# Reshaping a minibinder's interface with a RidA family protein

The starting design was a helical minibinder of 70 residues, and its target was a RidA family protein from Acinetobacter.

Target sequence: MNKAVWHSNSQPEPPHPFAHFLANEEWILISGIGGHDAQGHISVSVTEQAISAFEKIKMMLESQGSALNQIVWFRPYITDQKDVLAVDAVIRQYLNGVRTASAALTIVGLVDSRMKVEFEVWAYKGAVIQNDNSNVFID

Starting design: SMLRQLLLGVLEARDLGYSEEQVKDAFRELVEAMGPDVSDEELEEYAEKFWQAYQRGDREAVEQIAEALQ

This is the structural model for those sequences.
């Protein structure tokens, strides 16, 4: 069955016309996840925002029988260049040993001015990380 | 500890061309988020030690800094 099912794992429900994530038996697409808690509070620390976002992503994946190591596409959005290295450290901690299709972007801002970081995620439930022995040079 | 793992993660980015200011800013952010309360003087002292360890790729020095900040 390839039908996608939309989900919401937050309280309160998001007021916007999009799901927190969509899933079927094969894949999970997670909308941009920031550092907000269930009451809409957000830390001033980008590190704490990134950790909070990853913990929510982890819960969403686990609710669908998946895990962080099945993420195949990962897009971090960061609003300040000075925060890139701290966010990268959090990413390395949570995605240790996971190789994703990724691009990290610094952007002018996010929809909530308190947000310093947001993550988009696509996971595939069949994903297995393996080393590729190809000698393709990619610049 | 989380601080230890995050500081080791910064070290892994060593060859990506980050400046001294960027590395010290990341160190301060990570310690303020995950480490103990320390004076501004102590934070800068450790930031300098971390920068020197980072430049050398010295994993053991980074672990010693993290242990001291536990």
């Amino acid at each position: 069955m390839n039908k996608a099912v939309w989900h919401s794992n937050s309280q309160p429900e998001p007021p916007h016309p999009f799901a927190h994530f969509l899933a079927n038996e094969e894949w999970i697409l997670i909308s941009g996840i920031g550092g907000h808690d269930a009451q809409g509070h957000i830390s001033v620390s980008v590190t704490e925002q990134a950790i909070s976002a990853f913990e929510k992503i982890k819960m969403m994946l686990e609710s669908q029988g998946s895990a962080l190591n099945q993420i195949v596409w990962f897009r971090p959005y960061i609003t300040d260049q000075k925060d890139v290295l701290a966010v990268d450290a959090v990413i390395r901690q949570y995605l240790n040993g996971v190789r994703t299709a990724s691009a990290a972007l610094t952007i002018v801002g996010l929809v909530d001015s308190r947000m310093k970081v947001e993550f988009e995620v696509w996971a595939y439930k069949g994903a297995v990380i393996q080393n590729d022995n190809s000698n393709v040079f990619i610049d | 500890s989380m601080l230890r793992q995050l500081l080791l993660g910064v070290l892994e980015a060593r060859d990506l061309g980050y400046s001294e200011e960027q590395v010290k800013d990341a160190f301060r952010e990570l310690v303020e988020a995950m480490g103990p309360d320390v004076s501004d003087e102590e934070l800068e002292e450790y930031a300098e030690k971390f920068w020197q360890a980072y430049q050398r790729g010295d994993r053991e020095a980074v672990e010693q800094i993290a242990e001291a900040l536990q």

The binder's first two helices and the loop between them lay against a mostly helical patch of the target. Helix 1 met target L85, A89, V90, R92 and Q93, and the loop met V84 and L85. Helix 2 ran from target L85 across to S45, V46, T47 and I51.

All structures, and all gains or losses in binding, were computed rather than measured. Each trial swapped binder residues in the best design so far, and swaps were carried forward only where stated.

## Trial 1: A13Y/Y18W

A13→Y/Y18→W changed a helix 1 alanine that grazed target L85, D88 and R92, and a loop tyrosine resting on V84 and L85. With both swaps in the sequence, predicted affinity was far lower. Y13 met target L85 and D88 and W18 kept the tyrosine's partners, but binder V10 lost L85. The added bulk may have crowded this area.

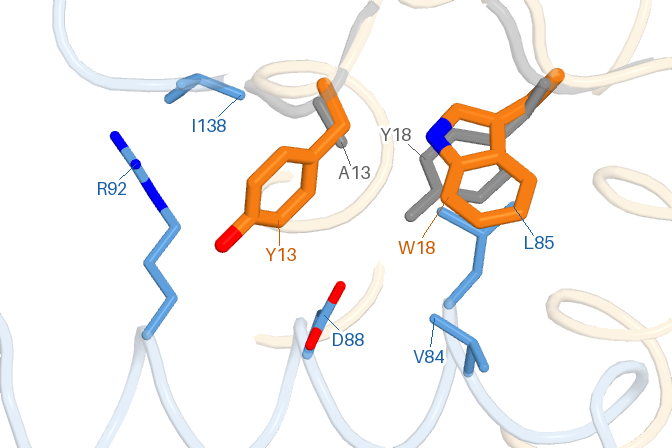
A13→Y/Y18→W near target V84, L85, D88 and R92, with old side chains gray, new ones orange and target residues blue. Throughout, dashed lines are the polar contacts of just the one model drawn; the discussion ignores those that don't recur across predictions.

## Trial 2: E29L/L30F

E29→L/L30→F altered neighbors in helix 2. E29 had hydrogen-bonded to target S45 and T47, including the T47 backbone, while L30 leaned on T47. The variant was predicted to associate far less readily, and it could not be placed reliably. Leucine cannot make those side-chain bonds, though the phenylalanine may share the blame.

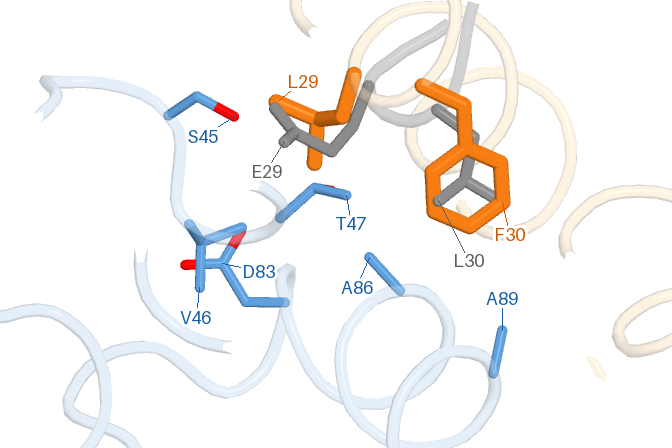
E29→L/L30→F with target S45, V46, T47 and A86.

## Trial 3: Q5N/G9A

Q5→N/G9→A fell in helix 1, where Q5 touched target Q93 and G9 skimmed A89 and R92. The pair was a predicted improvement and was carried forward. N5 still met Q93 and A9 settled against A89 and R92, although binder E12 no longer lay against R92. Alanine plausibly filled a gap and steadied the helix, but neither swap was tested alone.

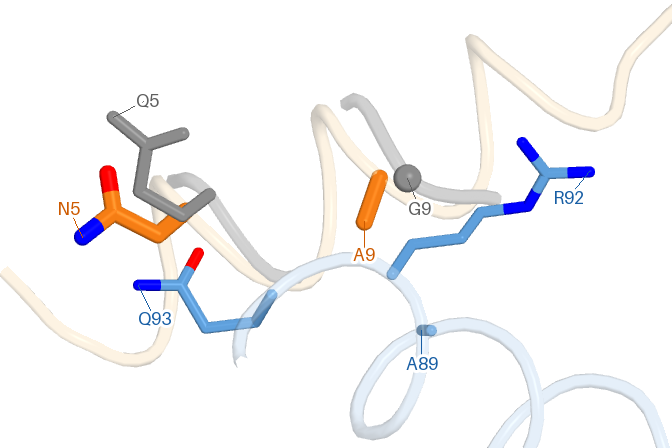
Q5→N/G9→A with target A89, R92 and Q93.

## Trial 4: N5Q/L6F

N5→Q/L6→F restored the glutamine facing target Q93 and enlarged a leucine seated on A89 and V90. The computed verdict was strongly destabilizing for binding. Q5 hydrogen-bonded to Q93, and F6 reached further, to I51 and Q93, while binder M34 lost I51. The ring may have displaced the methionine, so new contacts need not mean a better fit.

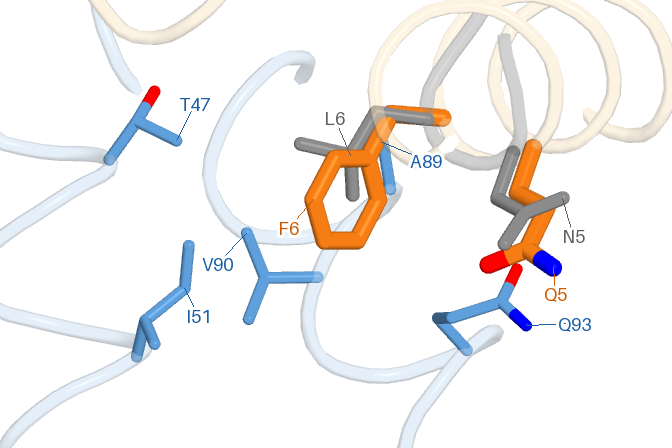
N5→Q/L6→F with target I51, A89, V90 and Q93.

## Trial 5: N5S/Q22V

N5→S/Q22→V replaced the asparagine against target Q93 and a helix 2 glutamine that brushed L85. Binding-wise, the variant was predicted to be impaired. V22 rested on L85, but S5 hardly reached Q93, so serine may have been too short.

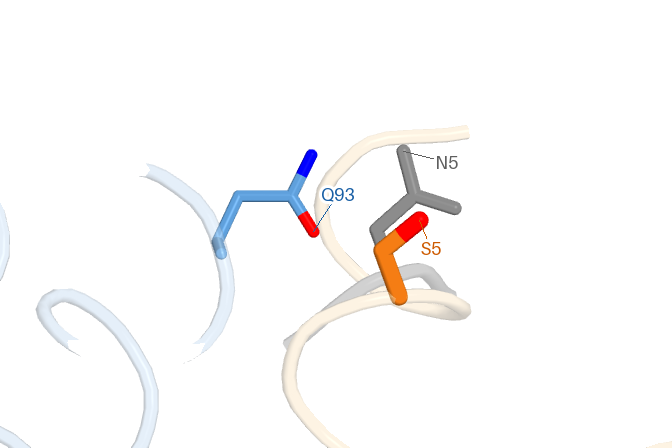
N5→S with target Q93.

## Trial 6: L30Q

L30→Q put a polar side chain where leucine had leaned on target T47. With this swap, expected affinity was lower. Q30 made only glancing contact with T47, A86 and A89, which suggests that this largely nonpolar spot suited a hydrophobic residue.

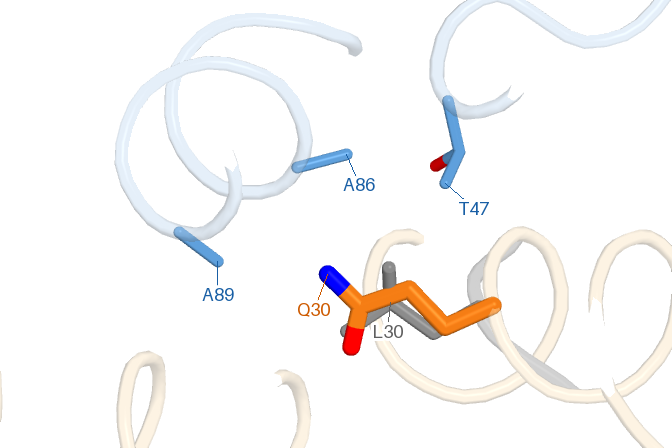
L30→Q with target T47, A86 and A89.

## Trial 7: L6A/E29S

L6→A/E29→S shortened the leucine on target A89 and V90 and the glutamate bonded to S45, T47 and the backbone of V46 and T47. Modelled association was far poorer, and no dependable binding arrangement emerged. Losing nonpolar contact, polar reach or both could account for it.

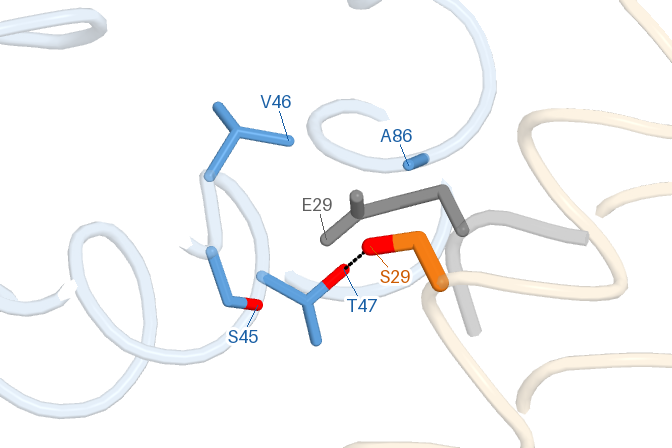
E29→S with target S45, V46, T47 and A86.

## Trial 8: E29P

E29→P replaced only the glutamate bonded to target S45, V46 and T47. The prediction was a large impairment, with the binder's placement uncertain. Proline offers no side-chain hydrogen bonds and probably also distorted helix 2.

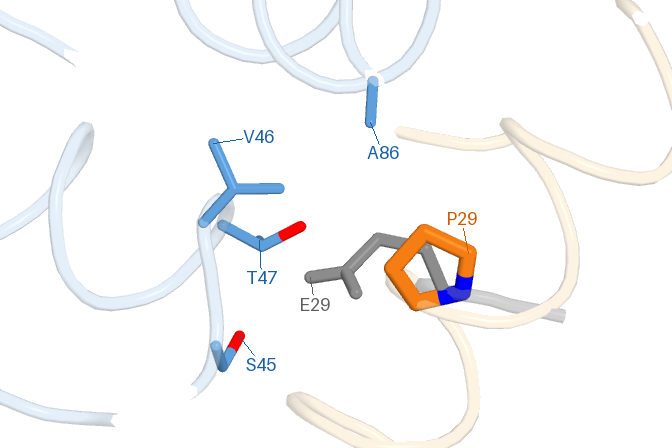
E29→P with target S45, V46, T47 and A86.

## Trial 9: E29R

E29→R reversed the charge facing target S45, V46 and T47. It was computed to destabilize binding greatly. R29 turned toward target K82, D83 and A86 and formed a salt bridge with D83, which apparently could not replace the abandoned hydrogen bonds.

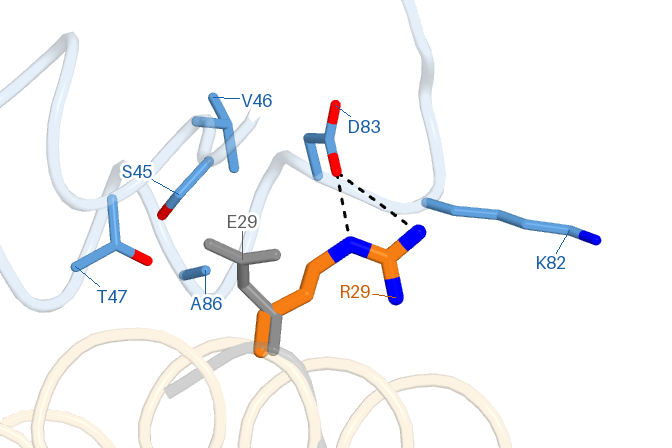
E29→R with target S45, V46, T47, K82, D83 and A86.

## Trial 10: E29Y

E29→Y offered an aromatic ring and a hydroxyl in place of the carboxylate at target S45, V46 and T47. Predicted binding was severely impaired. Y29 lay against A86 and made none of the old bonds, suggesting that a hydroxyl on a bulky ring was no substitute.

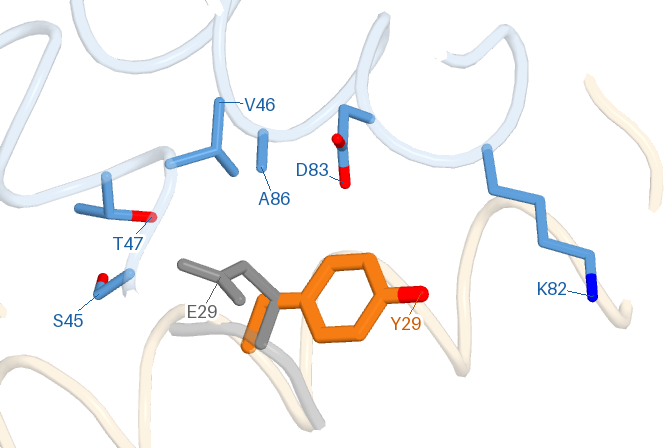
E29→Y with target S45, V46, T47, D83 and A86.

## Trial 11: V10A

V10→A trimmed a helix 1 side chain that touched target L85. Once it was in the sequence, predicted affinity was higher, and the swap joined N5 and A9 in the best design so far. A10 still touched L85. Binder Y18 gained contact with V84 and a hydrogen bond to D88, and binder D25 met K82, although A9 lost R92. The smaller residue probably let the surrounding surface settle closer.

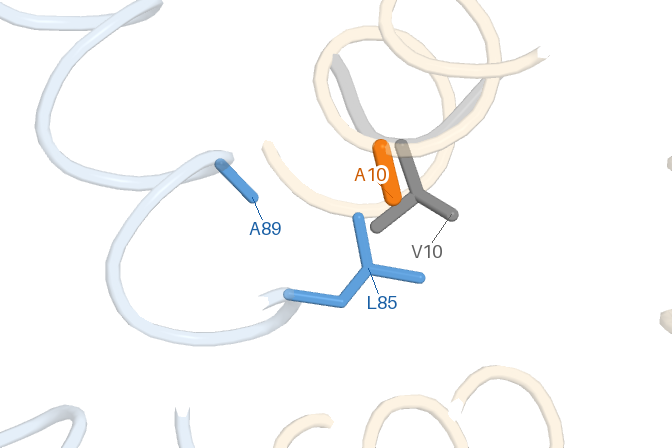
V10→A with target L85 and A89.

## Trial 12: Y18F/M34V

Y18→F/M34→V removed the hydroxyl bonded to target D88 and shortened the helix 2 methionine touching I51. The variant was expected to associate less readily. F18 kept V84 and L85 without the bond, V34 scarcely reached I51, and binder D25 and E29 lost K82 and A86, respectively. Either swap could have been responsible.

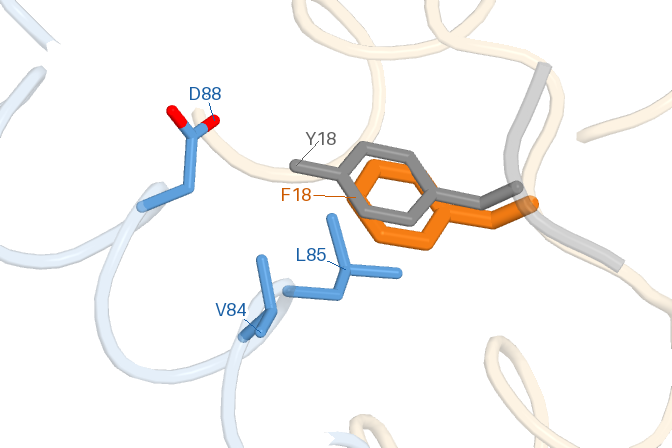
Y18→F with target V84, L85 and D88.

## Trial 13: A33G/Y46F

A33→G/Y46→F changed a helix 2 alanine on target T47 and a helix 3 tyrosine with no lasting target contact. The modelled result was an impairment. G33 only skimmed S45 and E48, and F46 remained off the interface. Glycine may have cost contact and helix stability, though an indirect effect of F46 was possible.

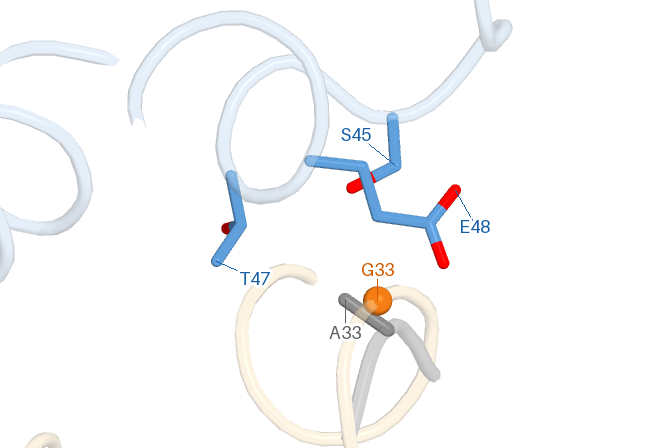
A33→G with target S45, T47 and E48.

## Trial 14: E29Q

E29→Q kept the shape but removed the charge of the glutamate, which bonded to target S45 and T47, touched V46 and A86, and sat near the like-charged D83. The computed verdict was heavily destabilizing for binding. Q29 bonded to D83 instead, and binder L30 lost A86. Target S45 and T47 lie at the start of a helix, where exposed backbone NH groups welcome negative charge, so the carboxylate itself probably mattered.

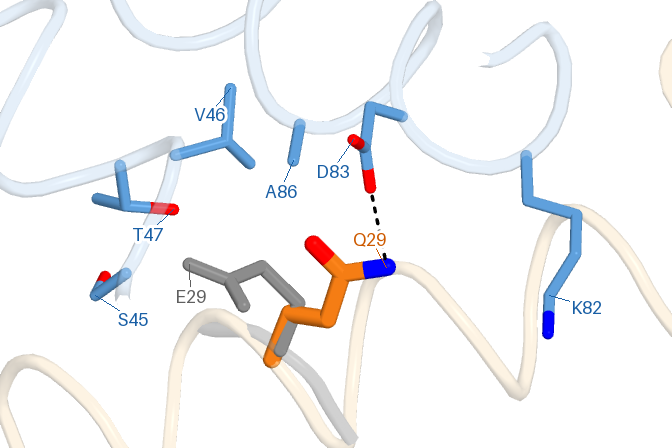
E29→Q with target S45, V46, T47, D83 and A86.

## Trial 15: L16N

L16→N replaced a helix 1 leucine that lightly brushed target D88 and R92. In predicted binding, the variant was about unchanged. N16 hydrogen-bonded to D88, but at the interface's edge such a bond may merely replace one with water.

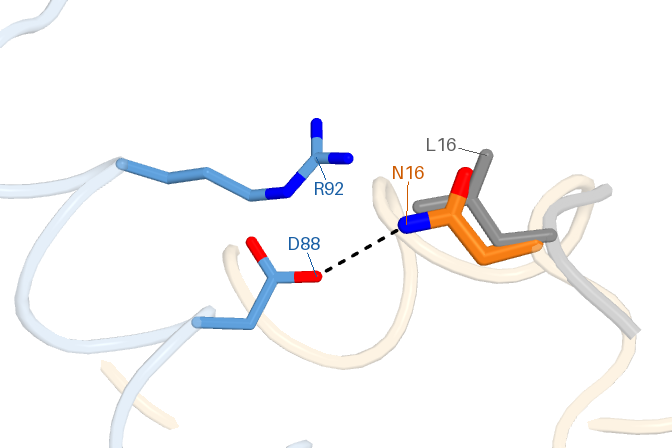
L16→N with target D88 and R92.

## Trial 16: Q22L/A33G

Q22→L/A33→G changed a glutamine grazing target Q81 and L85 and the alanine on T47. With both in place, expected affinity was lower. L22 met L85 and binder M34 picked up T47, but G33 again lost its hold on T47. The repeat pointed toward glycine as the cause, without isolating it.

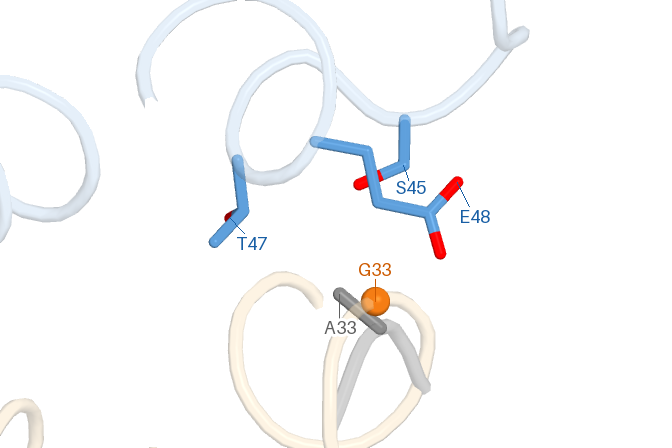
A33→G with target S45, T47 and E48.

## Trial 17: V23F/E29H

V23→F/E29→H put rings in place of the helix 2 valine on target L85 and the glutamate bonded to S45 and T47. Association was predicted to be far weaker, and the modelled complex was too uncertain to interpret. Losing the carboxylate could suffice, though F23 may also have crowded L85.

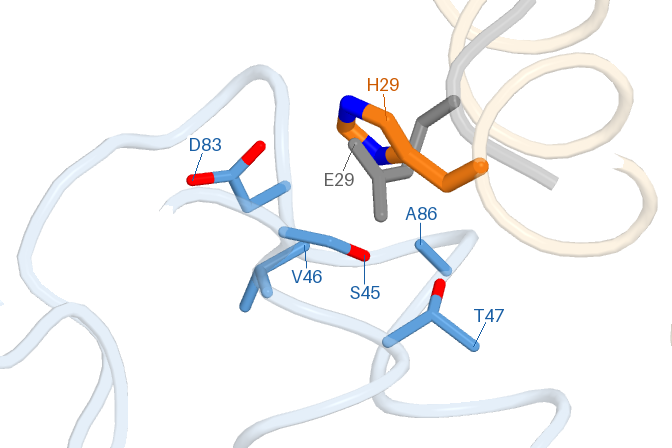
E29→H with target S45, V46, T47 and D83.

## Trial 18: D25T/M34N

D25→T/M34→N replaced the aspartate against target K82 and the methionine against I51. The pair was a large predicted impairment. T25 still touched K82, which gained a salt bridge to binder E21, but N34 left I51 and only grazed T47. Binder E29 also lost A86. A short polar residue probably suited I51 poorly, although the missing charge at 25 may have contributed.

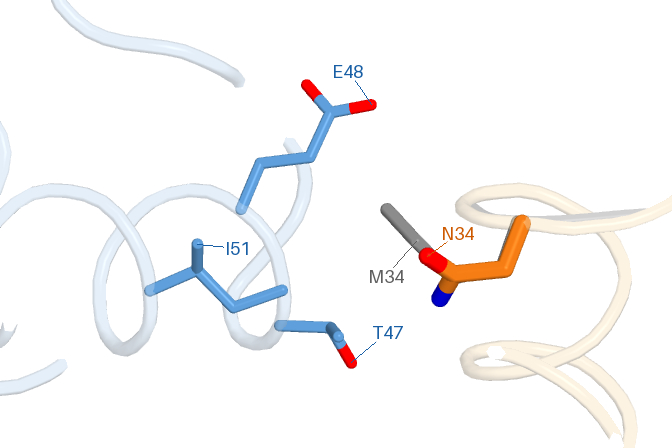
M34→N with target T47, E48 and I51.

## Trial 19: D15G/E29D

D15→G/E29→D changed a helix 1 aspartate with no lasting target contact and shortened the glutamate bonded to target S45 and T47. The computed verdict was roughly neutral for binding. G15 stayed clear of the target, while D29 kept the bonds to S45 and T47, including the T47 backbone. Alone among the replacements at 29, it retained a carboxylate, which likely explains why it was tolerated.

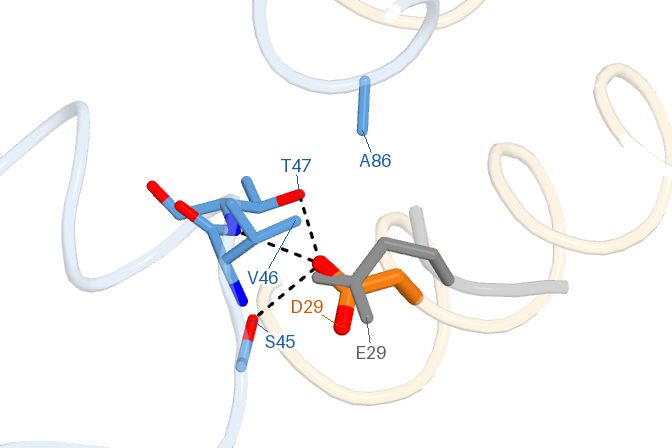
E29→D with target S45, V46, T47 and A86.

## What this target wants from a binder

The best design overall came from trial 11 and carried Q5→N/G9→A/V10→A. It was predicted to bind far better than the starting design, and its interface was modelled with confidence.

Final design: SMLRNLLLAALEARDLGYSEEQVKDAFRELVEAMGPDVSDEELEEYAEKFWQAYQRGDREAVEQIAEALQ

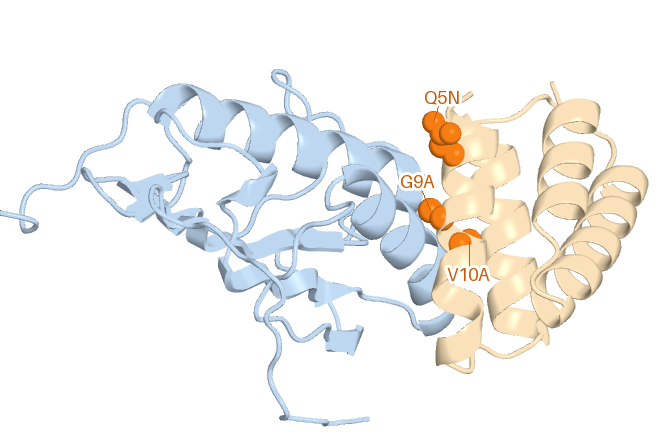
The final complex, with the target pale blue, the binder pale orange and the side chains at Q5→N/G9→A/V10→A as orange spheres.

The predictions most clearly favored a carboxylate at binder position 29, bonded to target S45 and T47. Glutamate served, and aspartate appeared to as well, whereas every variant without an acid there fared far worse.

Along helix 1 they favored small side chains: alanine at 10 against target L85 and, with less certainty, alanine at 9 against A89 together with asparagine at 5 against Q93. They also favored hydrophobic L30 against target T47 and A86.

Evidence from paired swaps supported keeping binder L6 on target A89 and V90, A33 on T47, and the long, nonpolar M34 on I51. It likewise supported Y18, with its ring on target V84 and L85 and its hydroxyl bonded to D88. Binder V23, A26 and Y54 completed the cover over L85.

The predictions argued against variants with larger aromatic residues at 6, 13, 18, 23 or 30, glycine at 33, or short side chains at 34. A new hydrogen bond or salt bridge was no guarantee of a predicted gain, especially when it displaced an existing contact.